Nanobody design against an Ignavibacteriota endonuclease

A phenylalanine on a helix near the C-terminus was the most distinctive residue of the site, which lay across helices, a strand and loops of an endonuclease from Ignavibacteriota. All structures here were modelled, so every effect on binding is a prediction.

Target sequence: MFTVYAIKSISHKFIYVGMTTDLNERLHQHNFSFNKSTKPFKPFRLIYTEEFESSIKARIREKQLKTGVGKDFLYSLIEEG

Starting nanobody (VHH): EVQLQASGGGLVQAGGSLRLSCAASGRTSSIYNIAWFRQAPGKEREFVTAINWDLGLTSYTDSVKGRFTISRDNAKNTVYLEMNSLKPEDTAVYYCATTTKMTSLRRLARSKNAYWGQGTQVTVSS

The two are predicted to dock like this:
Amino acid sequence: MFTVYAIKSISHKFIYVGMTTDLNERLHQHNFSFNKSTKPFKPFRLIYTEEFESSIKARIREKQLKTGVGKDFLYSLIEEG
Amino acid sequence: EVQLQASGGGLVQAGGSLRLSCAASGRTSSIYNIAWFRQAPGKEREFVTAINWDLGLTSYTDSVKGRFTISRDNAKNTVYLEMNSLKPEDTAVYYCATTTKMTSLRRLARSKNAYWGQGTQVTVSS
Repeated sequence: MFTVYAIKSISHKFIYVGMTTDLNERLHQHNFSFNKSTKPFKPFRLIYTEEFESSIKARIREKQLKTGVGKDFLYSLIEEG
Repeated sequence: EVQLQASGGGLVQAGGSLRLSCAASGRTSSIYNIAWFRQAPGKEREFVTAINWDLGLTSYTDSVKGRFTISRDNAKNTVYLEMNSLKPEDTAVYYCATTTKMTSLRRLARSKNAYWGQGTQVTVSS
């Protein structure tokens, strides 16, 4: 089972999109462990999840969400101020 | 410029199903997302679900996740909302909405730049 997810920095305008087989462990890493790509933007909250049985389908969705259109859609889901 | 027409509402027993349609016309090439909202008597309009026009990406509010499915038919410029396992608390007037500007879907109900369809009544009886 593969999870495509998106996390939003609580304090910055930044969204990270990833794929994992263990979402709970991966979220913990983003918030409490060193990760070079996300370190400047901690802490994060989860804003999107989608489950796949196929890693190929999960990777396609992850790629779609990393596009400009995909990130704009993710930003549109956030209720701001 | 963009016109939306919602249809498909009705009366159904709890556990039943309905399919709503939101037909778009006019300058549909400028649509970013289409969203469904609902409003029960005495409540504010609330976000239900949305679909991204270009990529078909979807999001759902927690209370409908797993029961409702949003889809699109770009050839017909129409978005559908399949509602299954309906509950009395789903009773509301359902509206489809869009904007030609990238903005928060959750705040669309208060936006002066939003395009809204006419509402369609969904009533779920016990």

Residues are numbered sequentially along each chain, not by an antibody scheme, and all mutations are in the binder.

The first design made M102K/S104N in CDR3. Met102 and Ser104 had no assignable contacts, because the starting nanobody could not be placed reliably on the target. The predicted verdict was greatly improved binding. Lys102 packed against target Asp72 and formed a salt bridge with it, while Asn104 hydrogen-bonded to the backbone of target Ile78. A complementary charge and an amide able to reach the main chain plausibly anchored the loop, though their contributions were not separated. Both mutations were carried forward.

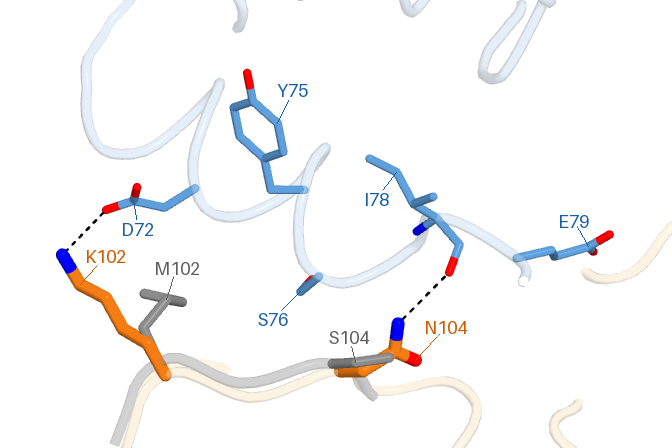
S104N and M102K near target Asp72, Ser76 and Ile78, with old side chains gray, new ones orange and target residues blue. Here and below, any dashes link polar atoms that lie close in one sampled model; some don't hold up in repeat predictions, and the text doesn't count them.

R106G/R107K changed the CDR3 arginines. Arg106 had packed against target Leu77 and Glu79, hydrogen-bonding to the backbone of the former and forming a salt bridge with the latter, while Arg107 only grazed target Glu80. Predicted binding after the change was sharply reduced, and the model found no dependable pose. Losing the Arg106 side chain was the likelier cause, since glycine removes the charge and loosens a loop, whereas lysine at 107 stays positive.

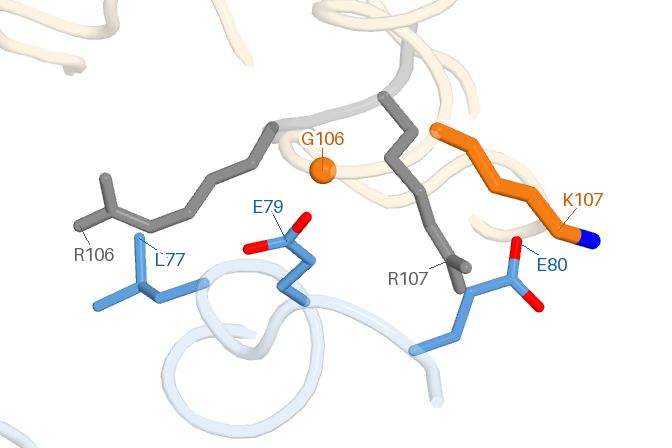
R106G and R107K beside target Leu77, Glu79 and Glu80.

L57K/L105I altered CDR2 and CDR3 together. Leu57 had rested on target Gln64, Leu65 and Phe73, and Leu105 on target Ser76 and Leu77, with a main-chain hydrogen bond to Ser76. What this did to computed binding, relative to the best design so far, was reduce it greatly. No convincing complex emerged. Lysine may have put a charge into a largely nonpolar patch near target Arg61, and isoleucine, which branches next to the backbone, may have crowded the Ser76 bond.

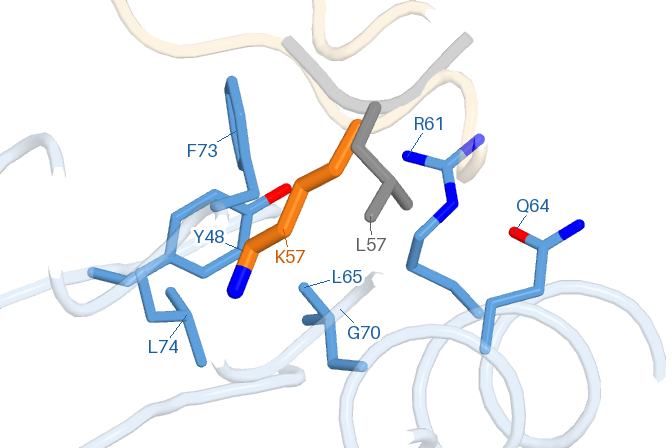
L57K, overlaid on the earlier design's pose, among target Arg61, Gln64, Leu65 and Phe73.

N52Y/L57W/R106I replaced Asn52 of CDR2 and Leu57, both against target Phe73, along with Arg106, the partner of target Glu79. With these mutations, the binder was predicted to rank far below the best design so far, and its placement became uncertain. The large rings may not have fitted around Phe73, and isoleucine could not supply the salt bridge.

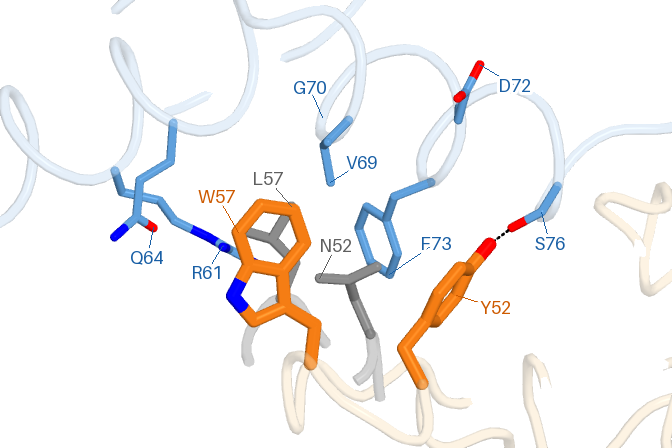
L57W and N52Y with target Arg61, Gln64, Val69 and Phe73.

D54E/T58P/T103V came next. In CDR2, Asp54 had no consistent contact and Thr58 brushed target Tyr48 and Phe73; in CDR3, Thr103 brushed target Ser76. Set against the best design so far, the variant was predicted to bind tighter. Glu54 reached target Val69, Pro58 made a backbone hydrogen bond to target Tyr48, and both Pro58 and Leu57 packed against target Arg61. Val103 still only skimmed Ser76. Glutamate's extra length and proline's rigidity may have seated CDR2 more closely. All three mutations were kept.

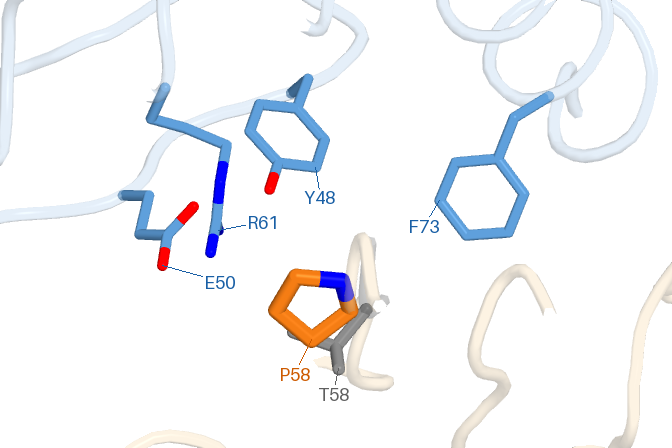
T58P with target Tyr48, Glu50, Arg61 and Phe73.

G56L/L57S/R107A replaced Gly56, in slight contact with target Arg61, and Leu57, which lay across target Arg61, Gln64, Leu65 and Phe73. It also removed Arg107, by then hydrogen-bonded to the backbone of target Glu80. The computed verdict was much weaker binding, without a reliable pose. Serine was probably too small and polar to stand in for leucine, although added bulk at 56 or the lost arginine could also have mattered.

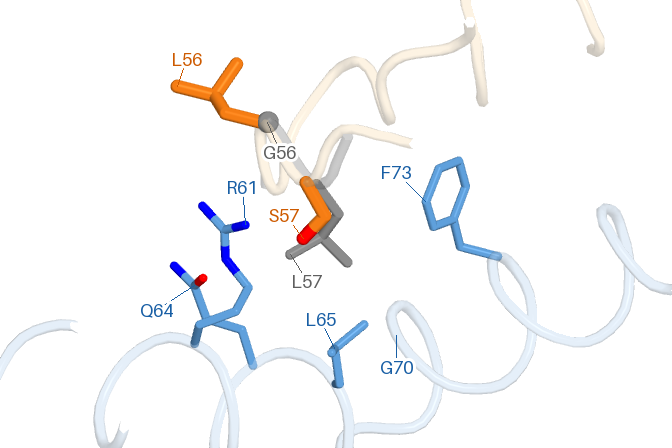
L57S and G56L, overlaid on the earlier design's pose, near target Arg61, Gln64, Leu65 and Phe73.

L105I/R106Y/R107D rewrote the CDR3 stretch along the target's tail. Leu105 had contacted target Phe73, Ser76 and Leu77, Arg106 target Leu77 and Glu79, and Arg107 target Glu80. Modelled binding afterwards was far weaker, and the nanobody had no settled position. Exchanging positive side chains for a neutral and a negative one probably suited this acidic tail poorly, on top of any cost from isoleucine.

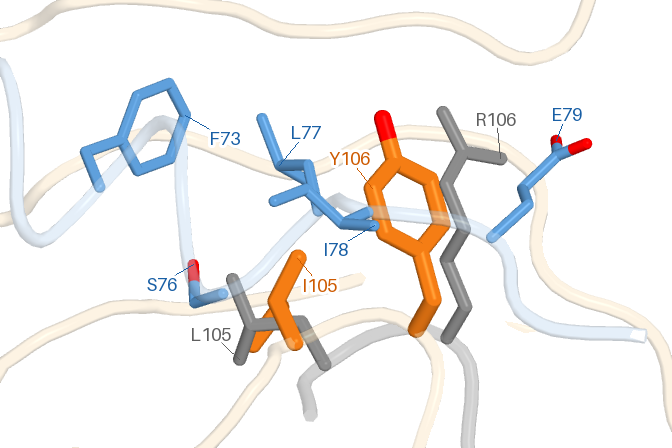
R106Y and L105I, overlaid on the earlier design's pose, with target Phe73, Ser76, Leu77 and Glu79.

Y32F/N52R/L55G involved Tyr32 of CDR1, which had no stable contact, Asn52 on target Phe73, and Leu55 of CDR2 on target Val69. Its predicted effect, relative to the best design so far, was to reduce binding greatly. No trustworthy pose remained. Arginine may have been too long and charged for the space beside Phe73, while glycine offered no side chain to cover Val69.

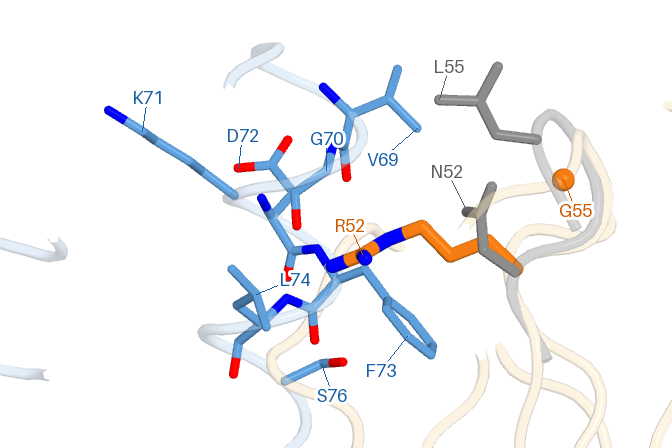
N52R and L55G, overlaid on the earlier design's pose, near target Val69, Asp72 and Phe73.

A50F/P58Y/N104Q changed Ala50 of CDR2, which lightly touched target Phe73, Pro58 at target Tyr48 and Arg61, and Asn104 at the backbone of target Ile78. With these, the binder was expected to fall far below the best design so far, and it could not be positioned with confidence. The new rings may have crowded CDR2, and the longer glutamine may have overshot asparagine's hydrogen bond.

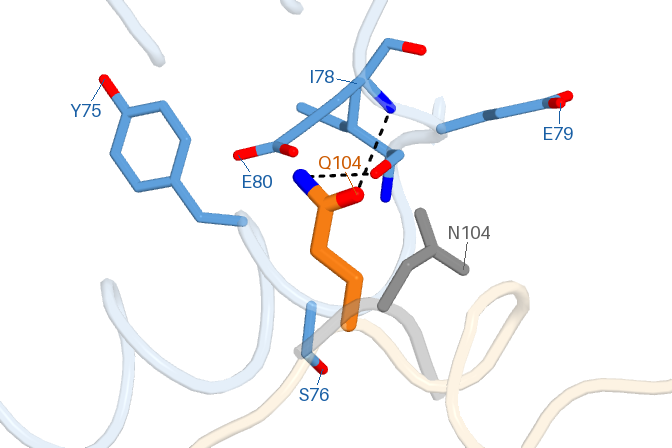
N104Q beside target Ser76, Ile78 and Glu79.

L57K/L105I was then applied to the design containing Pro58, where Leu57 also reached target Arg61 and Leu105 also reached target Phe73. Versus the best design so far, the variant was predicted to bind much more weakly. It again lacked a credible pose, suggesting that the intervening mutations had made this pair no easier to accommodate.

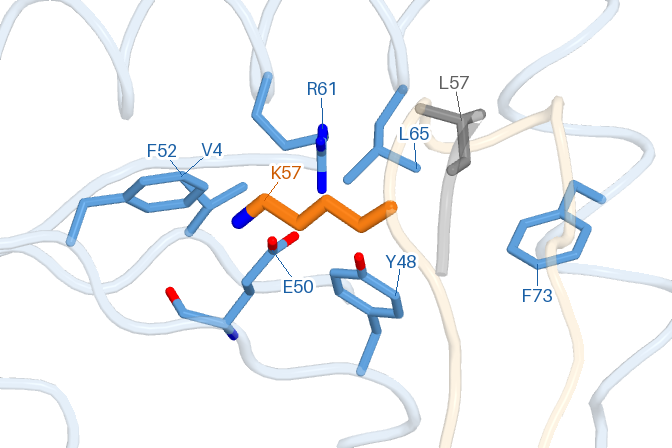
L57K, overlaid on the earlier design's pose, among target Tyr48, Arg61, Leu65 and Phe73.

W53L/P58T replaced Trp53, a CDR2 residue without a lasting contact, and restored threonine where Pro58 had met target Tyr48 and Arg61. The predicted verdict was essentially unchanged binding. Leu53 found no regular partner, Thr58 merely grazed target Tyr48 and Phe73, and Leu57 lost its packing against Arg61. Unless W53L compensated, proline's contacts were worth little, and the earlier gain may have owed more to D54E or T103V. The variant was not adopted.

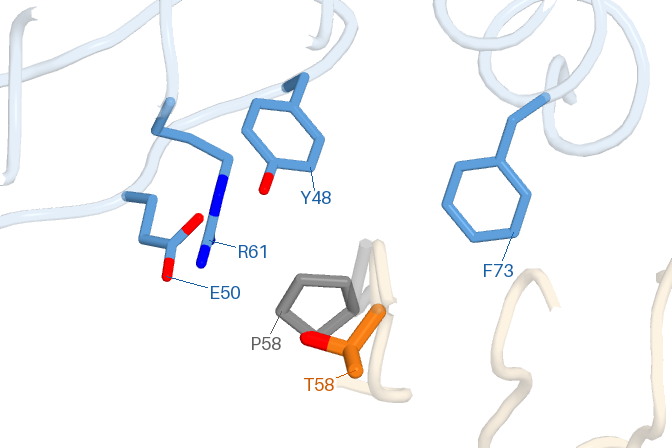
P58T with target Tyr48, Glu50, Arg61 and Phe73.

N52Y/L105I changed Asn52 and Leu105, which met target Phe73 from different loops. Predicted binding after these mutations was greatly reduced, with no well-defined complex. Tyrosine may have been too bulky or isoleucine poorly shaped; each had appeared in other weakened designs, but neither was tested alone.

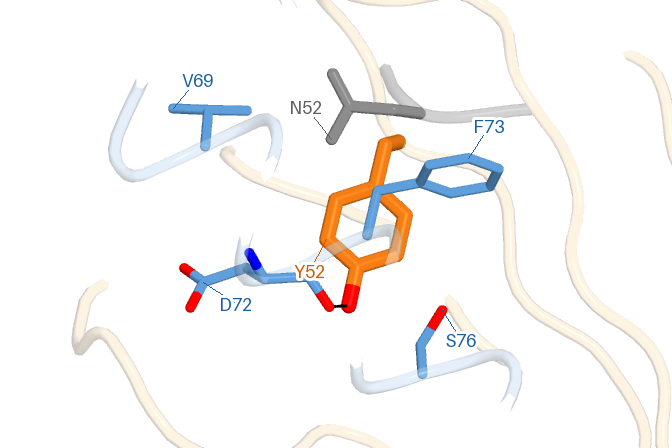
N52Y near target Val69, Asp72, Phe73 and Ser76.

I51F/N104F/L105V replaced Ile51 of CDR2, at the fringe of target Phe73, Asn104 at target Ile78, and Leu105 on target Phe73, Ser76 and Leu77. What it did to modelled binding was lower it far beneath that of the best design so far. The pose was unresolved. Phenylalanine at 104 cannot make a side-chain hydrogen bond, and valine is shorter than leucine, so CDR3 plausibly lost both polar and nonpolar support.

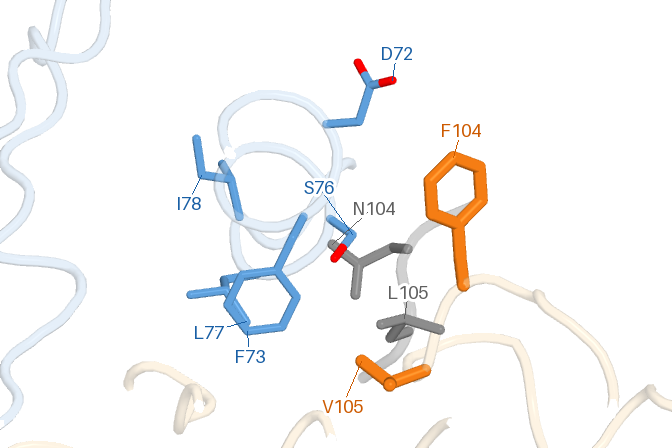
L105V and N104F with target Phe73, Ser76, Leu77 and Ile78.

N52Q/L57I/S59M stayed within CDR2. Asn52 had touched target Phe73, Leu57 target Arg61, Gln64, Leu65 and Phe73, and Ser59 target Phe73 and Leu77. With these mutations, the binder was predicted to rank above the best design so far. Each position kept its partners, while Gln52 added target Val69, and Ile57 and Met59 both added target Tyr48. Binder Ala50 also settled against Phe73, and binder Leu55 against Gln64. Modest changes in length and shape apparently filled out the nonpolar surface around Phe73, though no single mutation could be credited. All three were carried forward.

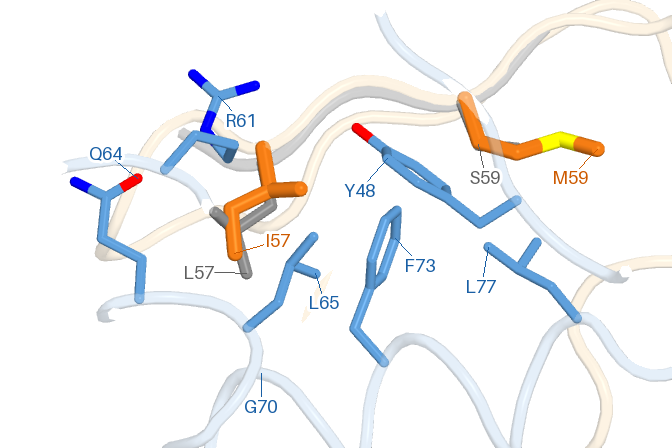
L57I and S59M among target Tyr48, Arg61, Leu65, Phe73 and Leu77.

S30G/Y32K/K112P changed Ser30 and Tyr32 in CDR1 and Lys112 in CDR3, none in regular contact with the target. This variant and the best design so far were predicted to bind about equally. The new residues also stayed off the interface, which probably explained the tolerance, although binder Arg106 regained packing against target Leu77. The mutations were not kept.

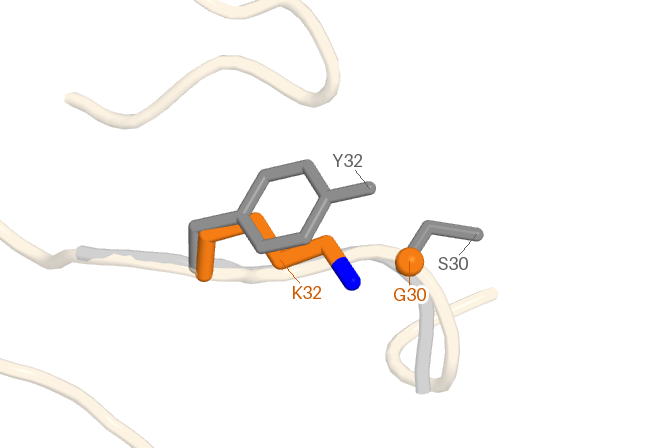
S30G and Y32K, with no target residue near enough to draw.

I34M/K112P paired the same proline with a replacement for Ile34 in CDR1; neither old residue steadily touched the target. The computed verdict was greatly reduced binding. The new residues made no stable contacts either, while binder Pro58 picked up packing against target Arg61, and binder Arg106 against target Leu77, so the contacts did not explain the loss. Since K112P had been tolerated in other company, suspicion fell on I34M, which may have disturbed the core beneath the loops.

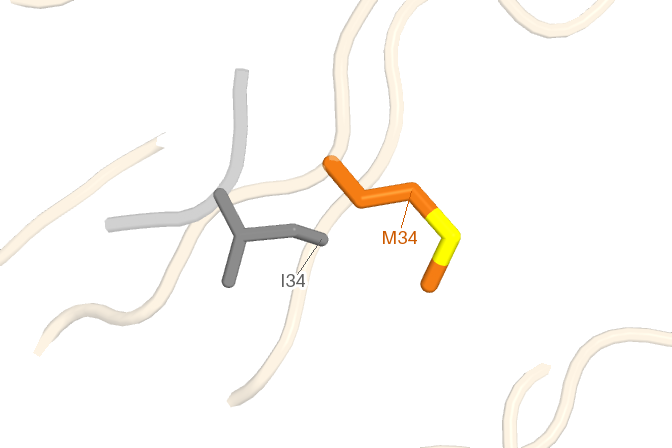
I34M, with no target residue within drawing range.

G56V/I57V/L105M replaced Gly56, which skimmed target Arg61, Ile57 on target Tyr48, Arg61, Gln64, Leu65 and Phe73, and Leu105 on target Phe73, Ser76 and Leu77. Its predicted effect was to weaken binding greatly relative to the best design so far, leaving no reliable pose. All the replacements were nonpolar, which suggested that shape, or glycine's backbone freedom, mattered as well as hydrophobicity.

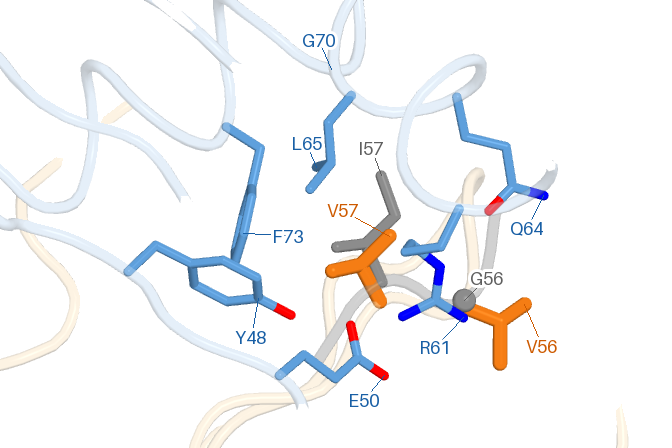
I57V and G56V near target Tyr48, Arg61, Gln64, Leu65 and Phe73.

I31V/T99A shortened Ile31 in CDR1 and Thr99 in CDR3, neither of which had a consistent target contact. With this pair, the binder was expected to rank far below the best design so far, and the model could no longer place it securely. Direct contacts offered no explanation; one or both residues may have supported the shape of the loops.

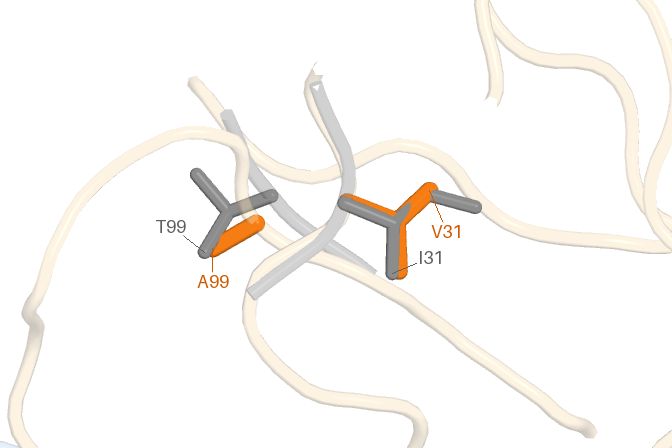
I31V and T99A, overlaid on the earlier design's pose, with no target residue close enough to show.

The best design overall was the one completed by N52Q/L57I/S59M, which also carried M102K/S104N and D54E/T58P/T103V. It was predicted to bind far better than the start, with moderate confidence in the modelled interface.

Final sequence: EVQLQASGGGLVQAGGSLRLSCAASGRTSSIYNIAWFRQAPGKEREFVTAIQWELGIPMYTDSVKGRFTISRDNAKNTVYLEMNSLKPEDTAVYYCATTTKKVNLRRLARSKNAYWGQGTQVTVSS

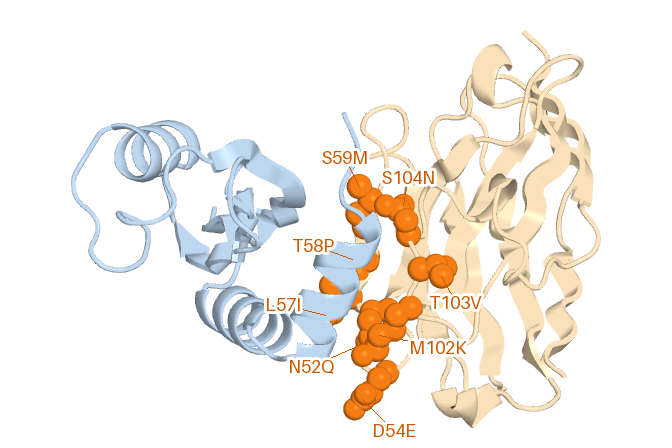
The whole final complex, with the target pale blue, the binder pale orange and side chains that differ from the start as orange spheres.

The predictions favored a close, uncharged fit around target Phe73, supplied by binder Asn33, Ala50, Gln52, Ile57, Met59 and Leu105. The preferred side chains were an amide at 52, isoleucine or leucine at 57, a flexible nonpolar chain at 59, and leucine at 105, whose backbone bonded to target Ser76. Binder Leu55 covered target Gln64 and Val69, and the framework contributed Phe47 against target Leu77 and Lys65 hydrogen-bonded to target Thr49. Position 58 appeared to accept proline or threonine.

Along the acidic edge, the predictions favored positive charge in CDR3, with Lys102, Arg106 and Arg107 paired with target Asp72, Glu79 and Glu80, and the short amide of Asn104 at the backbone of target Ile78. They disfavored designs with aromatic rings at binder positions 50 to 52, arginine at 52, a replacement for Gly56, a charged, smaller or much larger residue at 57, or any tested substitute for Asn104, Leu105 or Arg106. Binder Ile31, Ile34 and Thr99 also warranted caution despite lying off the interface. Every design combined mutations, so these preferences for individual positions remained inferences.